# Shaping a minibinder against a HicB-like antitoxin

A methionine on one strand of the target meets the binder in two ways: its backbone pairs with a binder strand, while binder side chains gather around it. The target is a bacterial protein containing a HicB-like antitoxin domain, and the binder is a 63-residue minibinder.

Target sequence: MSEVKRIARIAAPWPFDAYAHIISRIADEDGGGYLITFPDLPGCMADGQTEAEAVENGRDAFAATVSALTDMGRDIPSPTFVPDDMTAFEASGKFLTRVPKSIHARLSTRAKAEDVSLNTLVLTFIAEGLSRREKHV

Starting binder: SLEALAEELERRLGVDVIVYVVEDDDDPPPIVVKVGNHKIYIKPRYPIDESIRRVLKILRIIR

In silico complex, binder last:
């Protein structure tokens, strides 16, 4: 099914400048240019031949996306994204996880054998796991 | 026309296509093409063939 819907312009609850936007170069084998995407507005995108054009087209994409989301009866996501390498992302240092009973028993046994708390052992394994996956510079 | 754009994209992609045109005093009005969860901007004054080409380009690169 295809359709053209003419919809009312909805004023965005937050301005364009409040939303993070990512400019990515499009590979030459894919036609070149620049793509703009919005981490807090999944699916909203535009392209341009220059970075500046991609941003300007992105402003229009943003305005149209806010109006389209409203027409679909959906909330407009708030701008909360921050870059990974600039800050701790609202991490409290706390989270809850549930593990299989067998894993819990193995952790408890090993913590006792190593003379450390269960919490300390788990932190060690998490740190090791992150280190192995982050690939050293 | 935008109806022809939506029909051609549906035909090529095999999925539903909705073209949202923001009606207001803006000239030209902002337009996005909704394909699945994607809302892809097109310039209002572009020829239909160019708009199709740009939408298909973007869909290819975002996988």
């Amino acid at each position: 099914m295809s359709e053209v819907k003419r919809i009312a312009r909805i004023a965005a609850p937050w301005p364009f400048d409040a939303y993070a936007h990512i400019i990515s170069r499009i590979a030459d084998e894919d036609g070149g240019g620049y793509l703009i995407t919005f981490p807090d507005l999944p699916g909203c995108m535009a392209d341009g031949q220059t970075e500046a054009e991609a941003v300007e087209n992105g402003r229009d994409a943003f305005a149209a996306t806010v109006s389209a989301l409203t027409d679909m009866g959906r909330d407009i996501p708030s701008p909360t994204f921050v870059p990974d390498d600039m800050t701790a992302f609202e991490a409290s240092g706390k989270f809850l996880t549930r593990v299989p009973k067998s894993i819990h028993a193995r952790l408890s046994t090993r913590a006792k054998a190593e003379d450390v708390s269960l919490n300390t052992l788990v932190l060690t394994f998490i740190a090791e796991g992150l280190s192995r996956r982050e690939k050293h510079v | 026309s935008l109806e022809a754009l939506a029909e051609e994209l549906e035909r090529r992609l095999g999925v539903d296509v909705i073209v949202y045109v923001v009606e207001d005093d803006d000239d030209p009005p902002p337009i996005v093409v909704k394909v699945g969860n994607h809302k892809i901007y097109i310039k209002p004054r572009y020829p239909i063939d160019e708009s199709i080409r740009r939408v298909l380009k973007i869909l290819r690169i975002i996988r």

All structures and binding outcomes here are computed predictions, and none has been measured. Each design mutates the reference, meaning the best binder so far. Residues belong to the binder unless marked as the target's.

## 1. K39->V

K39 pairs its backbone with target G43 and M45 and rests against target T65 and L69. Does K39->V help, hurt or do nothing? It is predicted to hurt.

Valine keeps the pairing and target T65 but loses target L69, while H38 leaves target M45. These contacts alone do not establish the cause.

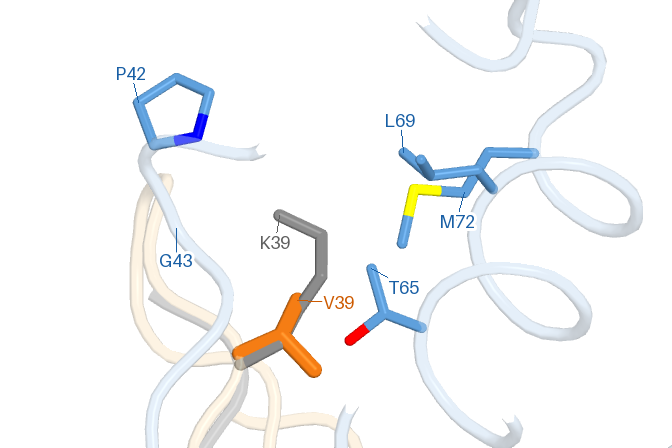
K39->V near target G43, T65 and L69, with the old side chain gray, the new one orange and target residues blue. In every panel, a dashed line is a polar contact in that particular model; the description keeps to bonds found in a majority of the models.

## 2. Y41->Q

Y41 pairs with target M45, touches target A46, N57, D60 and A61, and hydrogen-bonds to that aspartate. Following Y41->Q, how does the binder compare with the reference? It is predicted to bind better and becomes the reference.

Glutamine keeps the pairing and the same neighbours, without the hydrogen bond to target D60. A slimmer, uncharged polar side chain may fit this partly polar patch more easily.

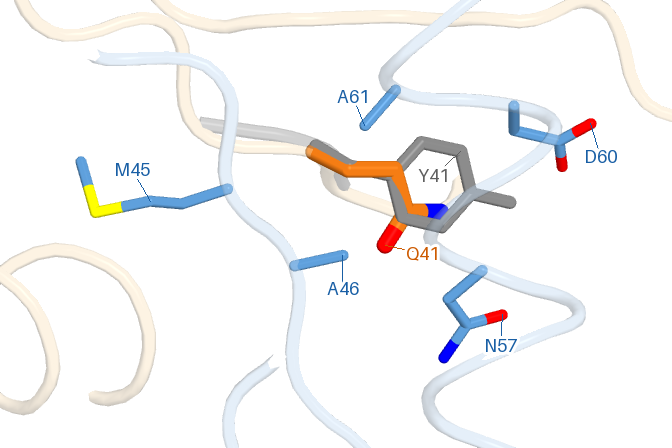
Y41->Q among target M45, A46, N57, D60 and A61.

## 3. E10->A

E10, in the first helix, touches and hydrogen-bonds to target M1 and S2. Would swapping in E10->A be an upgrade? No, the prediction is more of a wash.

Alanine only grazes those residues, suggesting that these bonds to the target's tip contribute little.

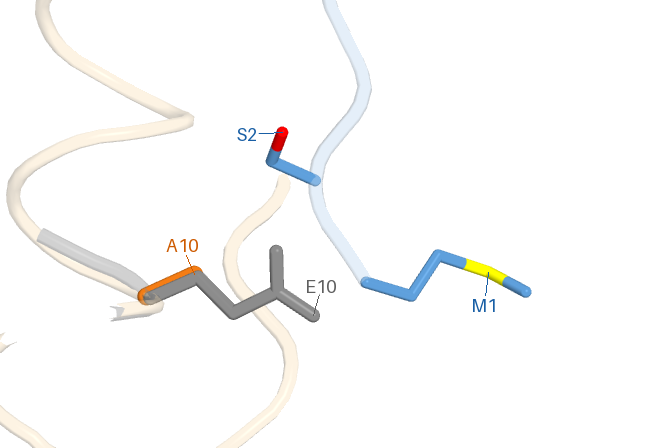
E10->A beside target M1 and S2.

## 4. V32->W + R54->E + R60->P + I62->L

V32, on the second strand, touches target A64. In the second helix, R54 and R60 form salt bridges with target D47 and D30, and I62 meets target M45. Do these mutations affect binding at all? Yes, they are predicted to weaken it greatly.

No reliable placement emerges. Crowding by tryptophan, charge repulsion and a helix-breaking proline are all plausible causes.

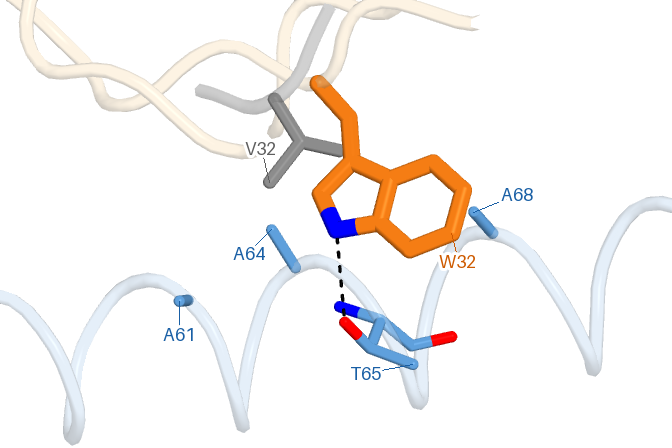
V32->W near target A61, A64, T65 and A68.

## 5. Y20->H + V22->M + H38->L + R54->E

On the first strand, Y20 touches target K5, I7, A68 and D71, and V22 touches target I7, R9 and A64. H38 meets target M45, and R54 bridges to target D47. Does the binder do better with these mutations? No, predicted binding is far worse.

The complex is too uncertain to read contacts from. Design 4 shares R54->E, which makes repulsion from target D47 a suspect, though neither design isolates it.

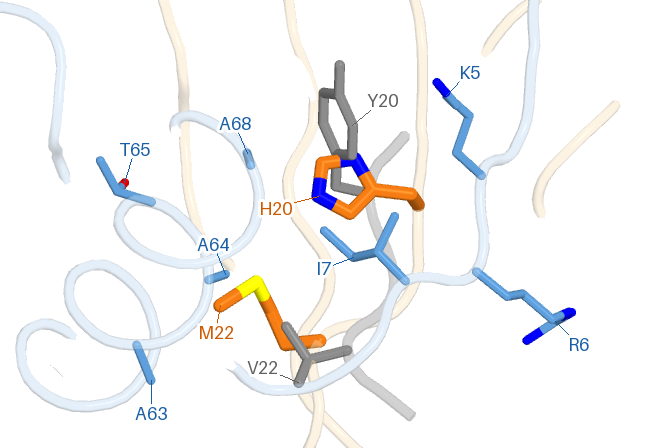
Y20->H + V22->M, laid onto the earlier design's pose, near target K5, I7, A64 and A68.

## 6. A6->N + D16->T + K39->S + I61->H

A6 grazes target S2 and E3, D16 hydrogen-bonds to target M1, K39 reaches target T65 and L69, and I61 touches target I26 and D30. Is this set helpful, harmful or neutral? It is predicted to be neutral.

N6 meets target E3, T16 releases target M1, and H61 keeps the same neighbours. S39 retains only backbone pairing, so lysine's packing is either dispensable or offset elsewhere.

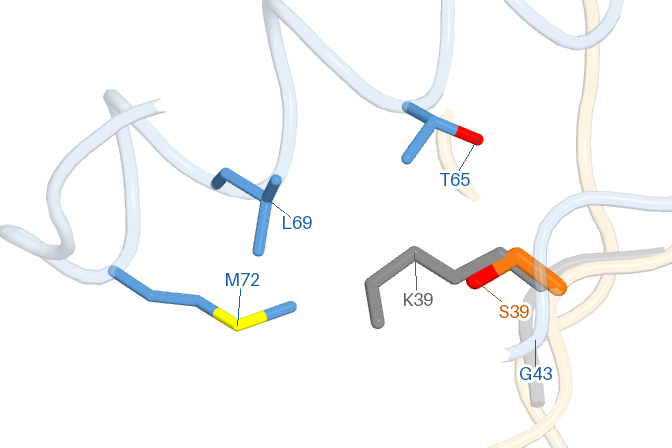
K39->S near target G43, T65, L69 and M72.

## 7. E10->A + D16->E + I18->T + K34->R

E10 and D16 hydrogen-bond to target M1, I18 lies against target K5, and K34 against target M72. After these mutations, how does binding compare with the reference? It is computed to be comparable.

Both bonds to target M1 disappear, T18 touches target E3 and K5, and R34 keeps target M72. Side-chain bonds at the tip again appear optional.

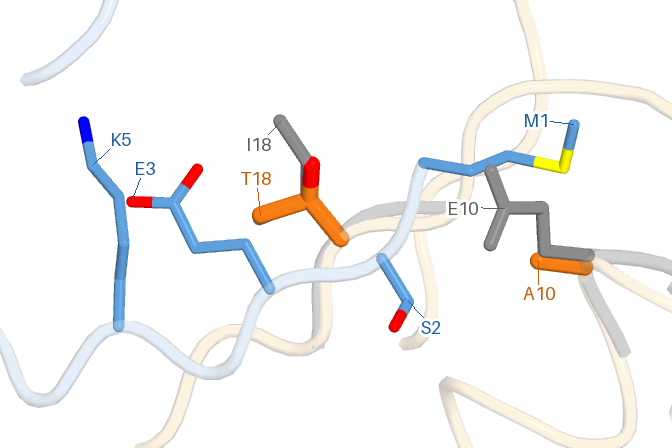
E10->A + I18->T beside target M1, S2, E3 and K5.

## 8. E8->K + I18->Q + V19->P + Q41->L

E8 has no lasting target contact, I18 touches target K5, V19 pairs with target E3 and K5, and Q41 sits by target N57 and D60. Would these mutations be an upgrade? No, they are a large predicted downgrade.

K8 stays free, Q18 bonds to the backbone of target E3, and L41 keeps glutamine's neighbours. P19 loses its pairing with target E3. Proline lacks a backbone NH, so a damaged strand is one likely contributor.

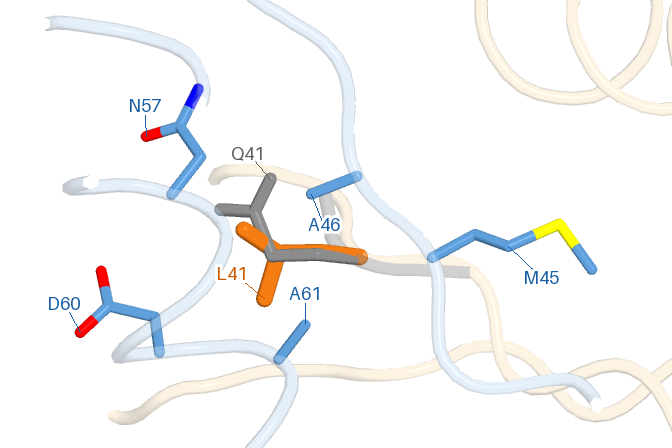
Q41->L among target M45, A46, N57, D60 and A61.

## 9. V19->L + N37->S + Q41->F + K57->D

V19 touches target V4, loop residue N37 skims target P42 and G43, Q41 contacts target A46, N57, D60 and A61, and K57 bonds to target G32 and D47. Does this set change binding at all? Yes, modelled binding weakens sharply.

L19 keeps its contacts and S37 has no steady ones. F41 still pairs through its backbone but leaves glutamine's patch. D57 loses both of lysine's bonds and sits near target D30, where repulsion may contribute.

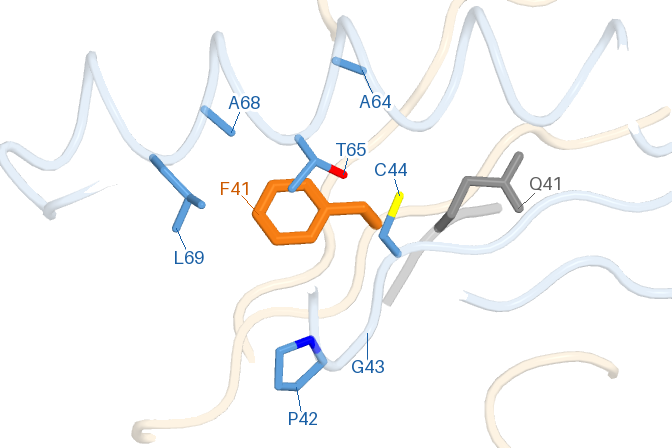
Q41->F, with the old binder laid onto the new pose, near target G43, C44, T65 and A68.

## 10. Q41->R

Q41 lies against target A46, N57, D60 and A61. Does the binder bind better with Q41->R? No, it is predicted to bind worse.

Arginine adds a hydrogen bond to target N57 and a salt bridge to target D60, so the contacts do not explain the decline. Confining a long, charged side chain may cost more than those bonds repay.

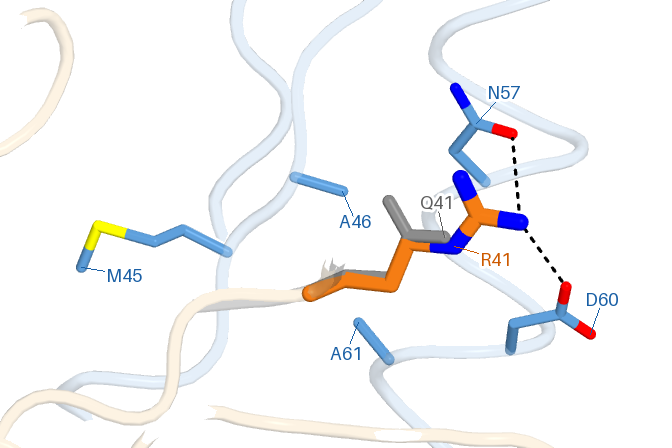
Q41->R among target M45, A46, N57, D60 and A61.

## 11. E23->I

E23 ends the first strand, touching target R6 and pairing with target I7. Does E23->I help, hurt or leave binding alone? The prediction is neutral.

Isoleucine preserves both contacts, so the negative charge seems unnecessary here.

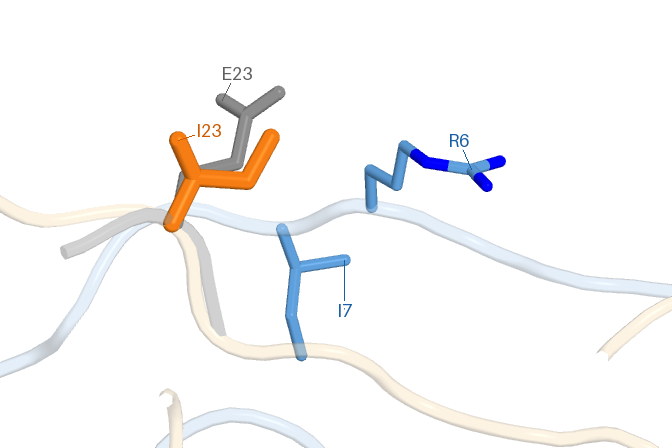
E23->I beside target R6 and I7.

## 12. E23->T

The reference still has E23 against target R6 and I7. Following E23->T, how does the binder compare? It is expected to bind comparably.

Threonine keeps both contacts and adds a hydrogen bond to the backbone of target I7. Strand pairing, common to all three residues tried, probably matters more than the side chain.

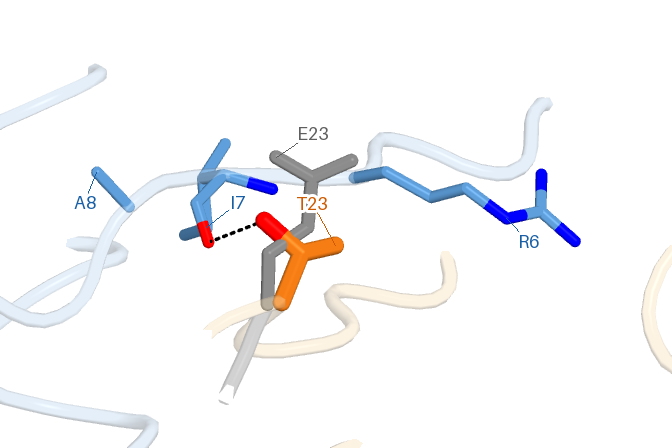
E23->T beside target R6, I7 and A8.

## 13. L2->V + E3->Y + I18->N + Q41->P

L2 and E3 touch target V4, I18 meets target K5, and Q41 pairs with target M45. Would swapping in this set improve binding? No, it is a steep downgrade in the prediction.

V2 and Y3 still reach target V4, but N18 leaves target K5, and V17 unpairs from target M1. P41 loses the backbone bond to target M45. Fraying of both paired strands may be responsible.

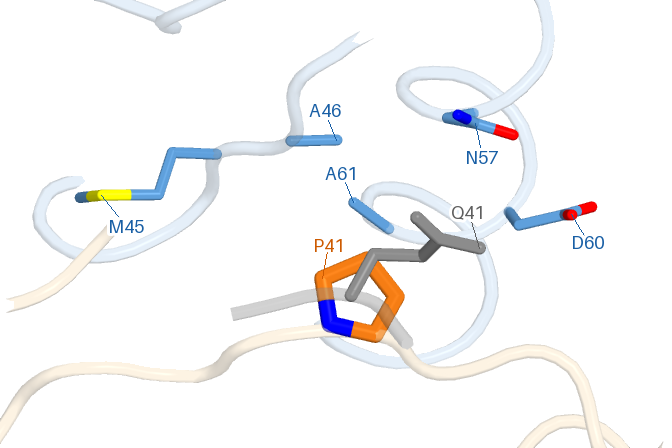
Q41->P among target M45, A46, N57, D60 and A61.

## 14. E3->F + E10->F + V21->I + H38->L

E3 touches target V4, E10 meets target M1 and S2, V21 pairs with target K5 and I7, and H38 rests on target M45. Do these mutations make any difference? Yes, predicted binding becomes much weaker.

The binder finds no trustworthy position, so contacts offer no explanation. H38->L also appears in design 5, but is never tested alone.

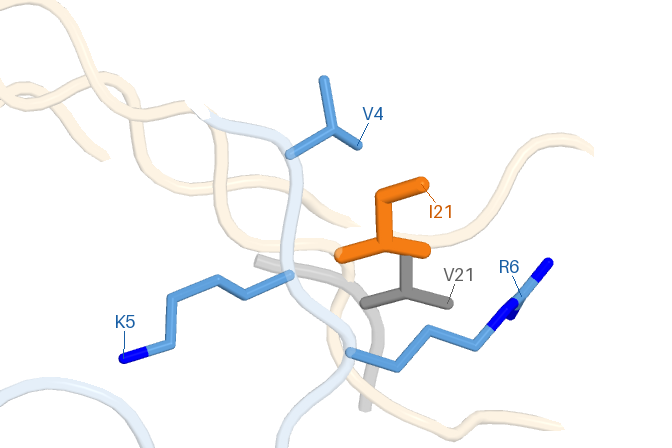
V21->I beside target V4, K5 and R6.

## 15. V22->A + N37->G + K39->L + I61->V

V22 touches target I7, R9 and A64, and N37 skims target P42 and G43. K39 reaches target T65 and L69, and I61 meets target I26 and D30. Does the binder bind better with this set? Yes, it is predicted to, and all four mutations enter the reference.

A22 keeps only target R9, V61 only target D30, and L39 its pairing and target T65. E23 gains backbone pairing with target R9, which P30 now touches too. Alanine may let the strand settle closer, and glycine may ease the loop, but no single mutation can take the credit.

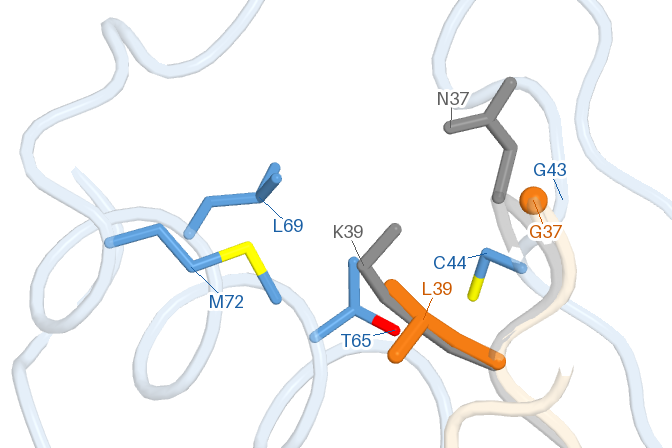
K39->L + N37->G near target G43, C44, T65, L69 and M72.

## 16. H38->Y

H38, on the third strand, leans on target M45. Is H38->Y a help, a hindrance or neutral? It is computed to be neutral.

Tyrosine makes the same contact, suggesting that either ring suits the methionine.

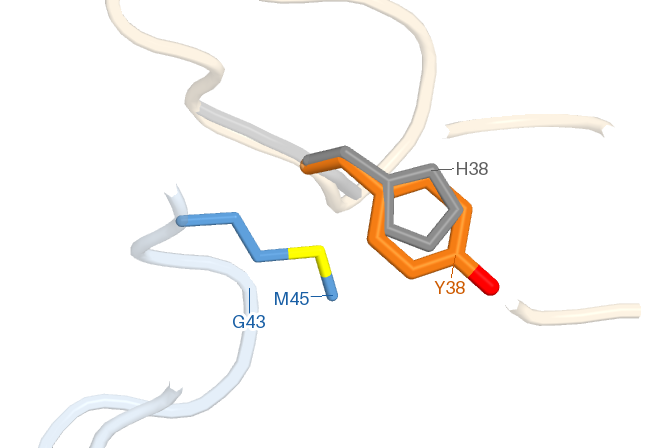
H38->Y beside target G43 and M45.

## 17. V21->R + L39->I + Q41->F + K57->Q

V21 touches target R6, L39 meets target T65, Q41 sits by target N57 and D60, and K57 bonds to target G32 and D47. With these mutations, how does the binder compare with the reference? It is predicted to bind far worse.

R21 brings like charge near target R6, I39 loses target T65, and Q57 drops both of lysine's bonds, while F41 keeps glutamine's neighbours. Poorer charge matching is a plausible contributor.

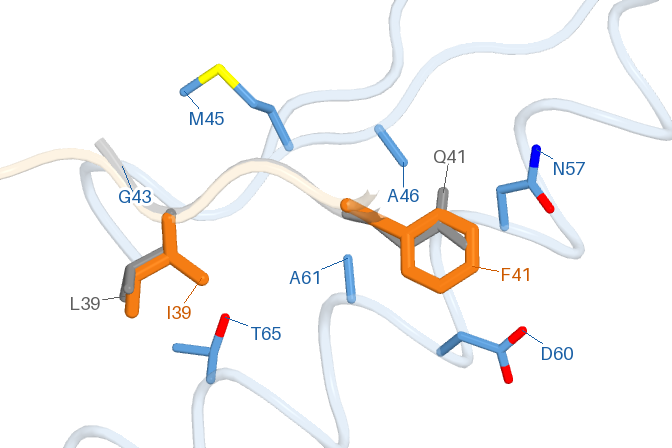
Q41->F + L39->I near target M45, N57, D60 and T65.

## What this target wants

The best binder is design 15, which carries V22->A + N37->G + K39->L + Y41->Q + I61->V. It is predicted to bind far better than the start, with a confidently modelled interface.

Final binder: SLEALAEELERRLGVDVIVYVAEDDDDPPPIVVKVGGHLIQIKPRYPIDESIRRVLKILRVIR

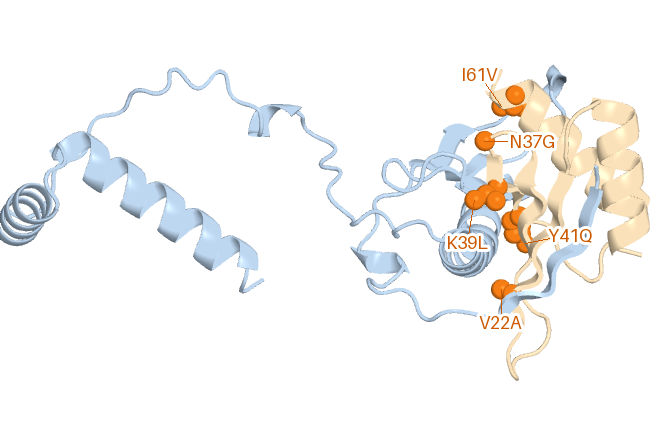
The whole final complex, with the target pale blue, the binder pale orange and side chains that differ from the start as orange spheres.

The predictions favor two runs of backbone pairing: binder positions 17 to 23 along target M1 to R9, and positions 39 and 41 along target G43 and M45. Designs with proline in these strands fare badly, though always alongside other mutations.

At position 41, the predictions prefer uncharged, polar glutamine to tyrosine or arginine, even though both make extra bonds. Position 38 accepts histidine or tyrosine against target M45. Leucine at 39 is favored together with small residues at 22, 37 and 61, whereas valine alone at 39 is disfavored. Positions 10 and 23 tolerate the single mutations tried.

Evidence from combined mutations is less direct, but favors keeping Y20, compact hydrophobic V21 and V32, and positive R54 and K57 facing target D47. It also argues against acids in the second helix near target D30 and D47, and against positive charge beside target R6.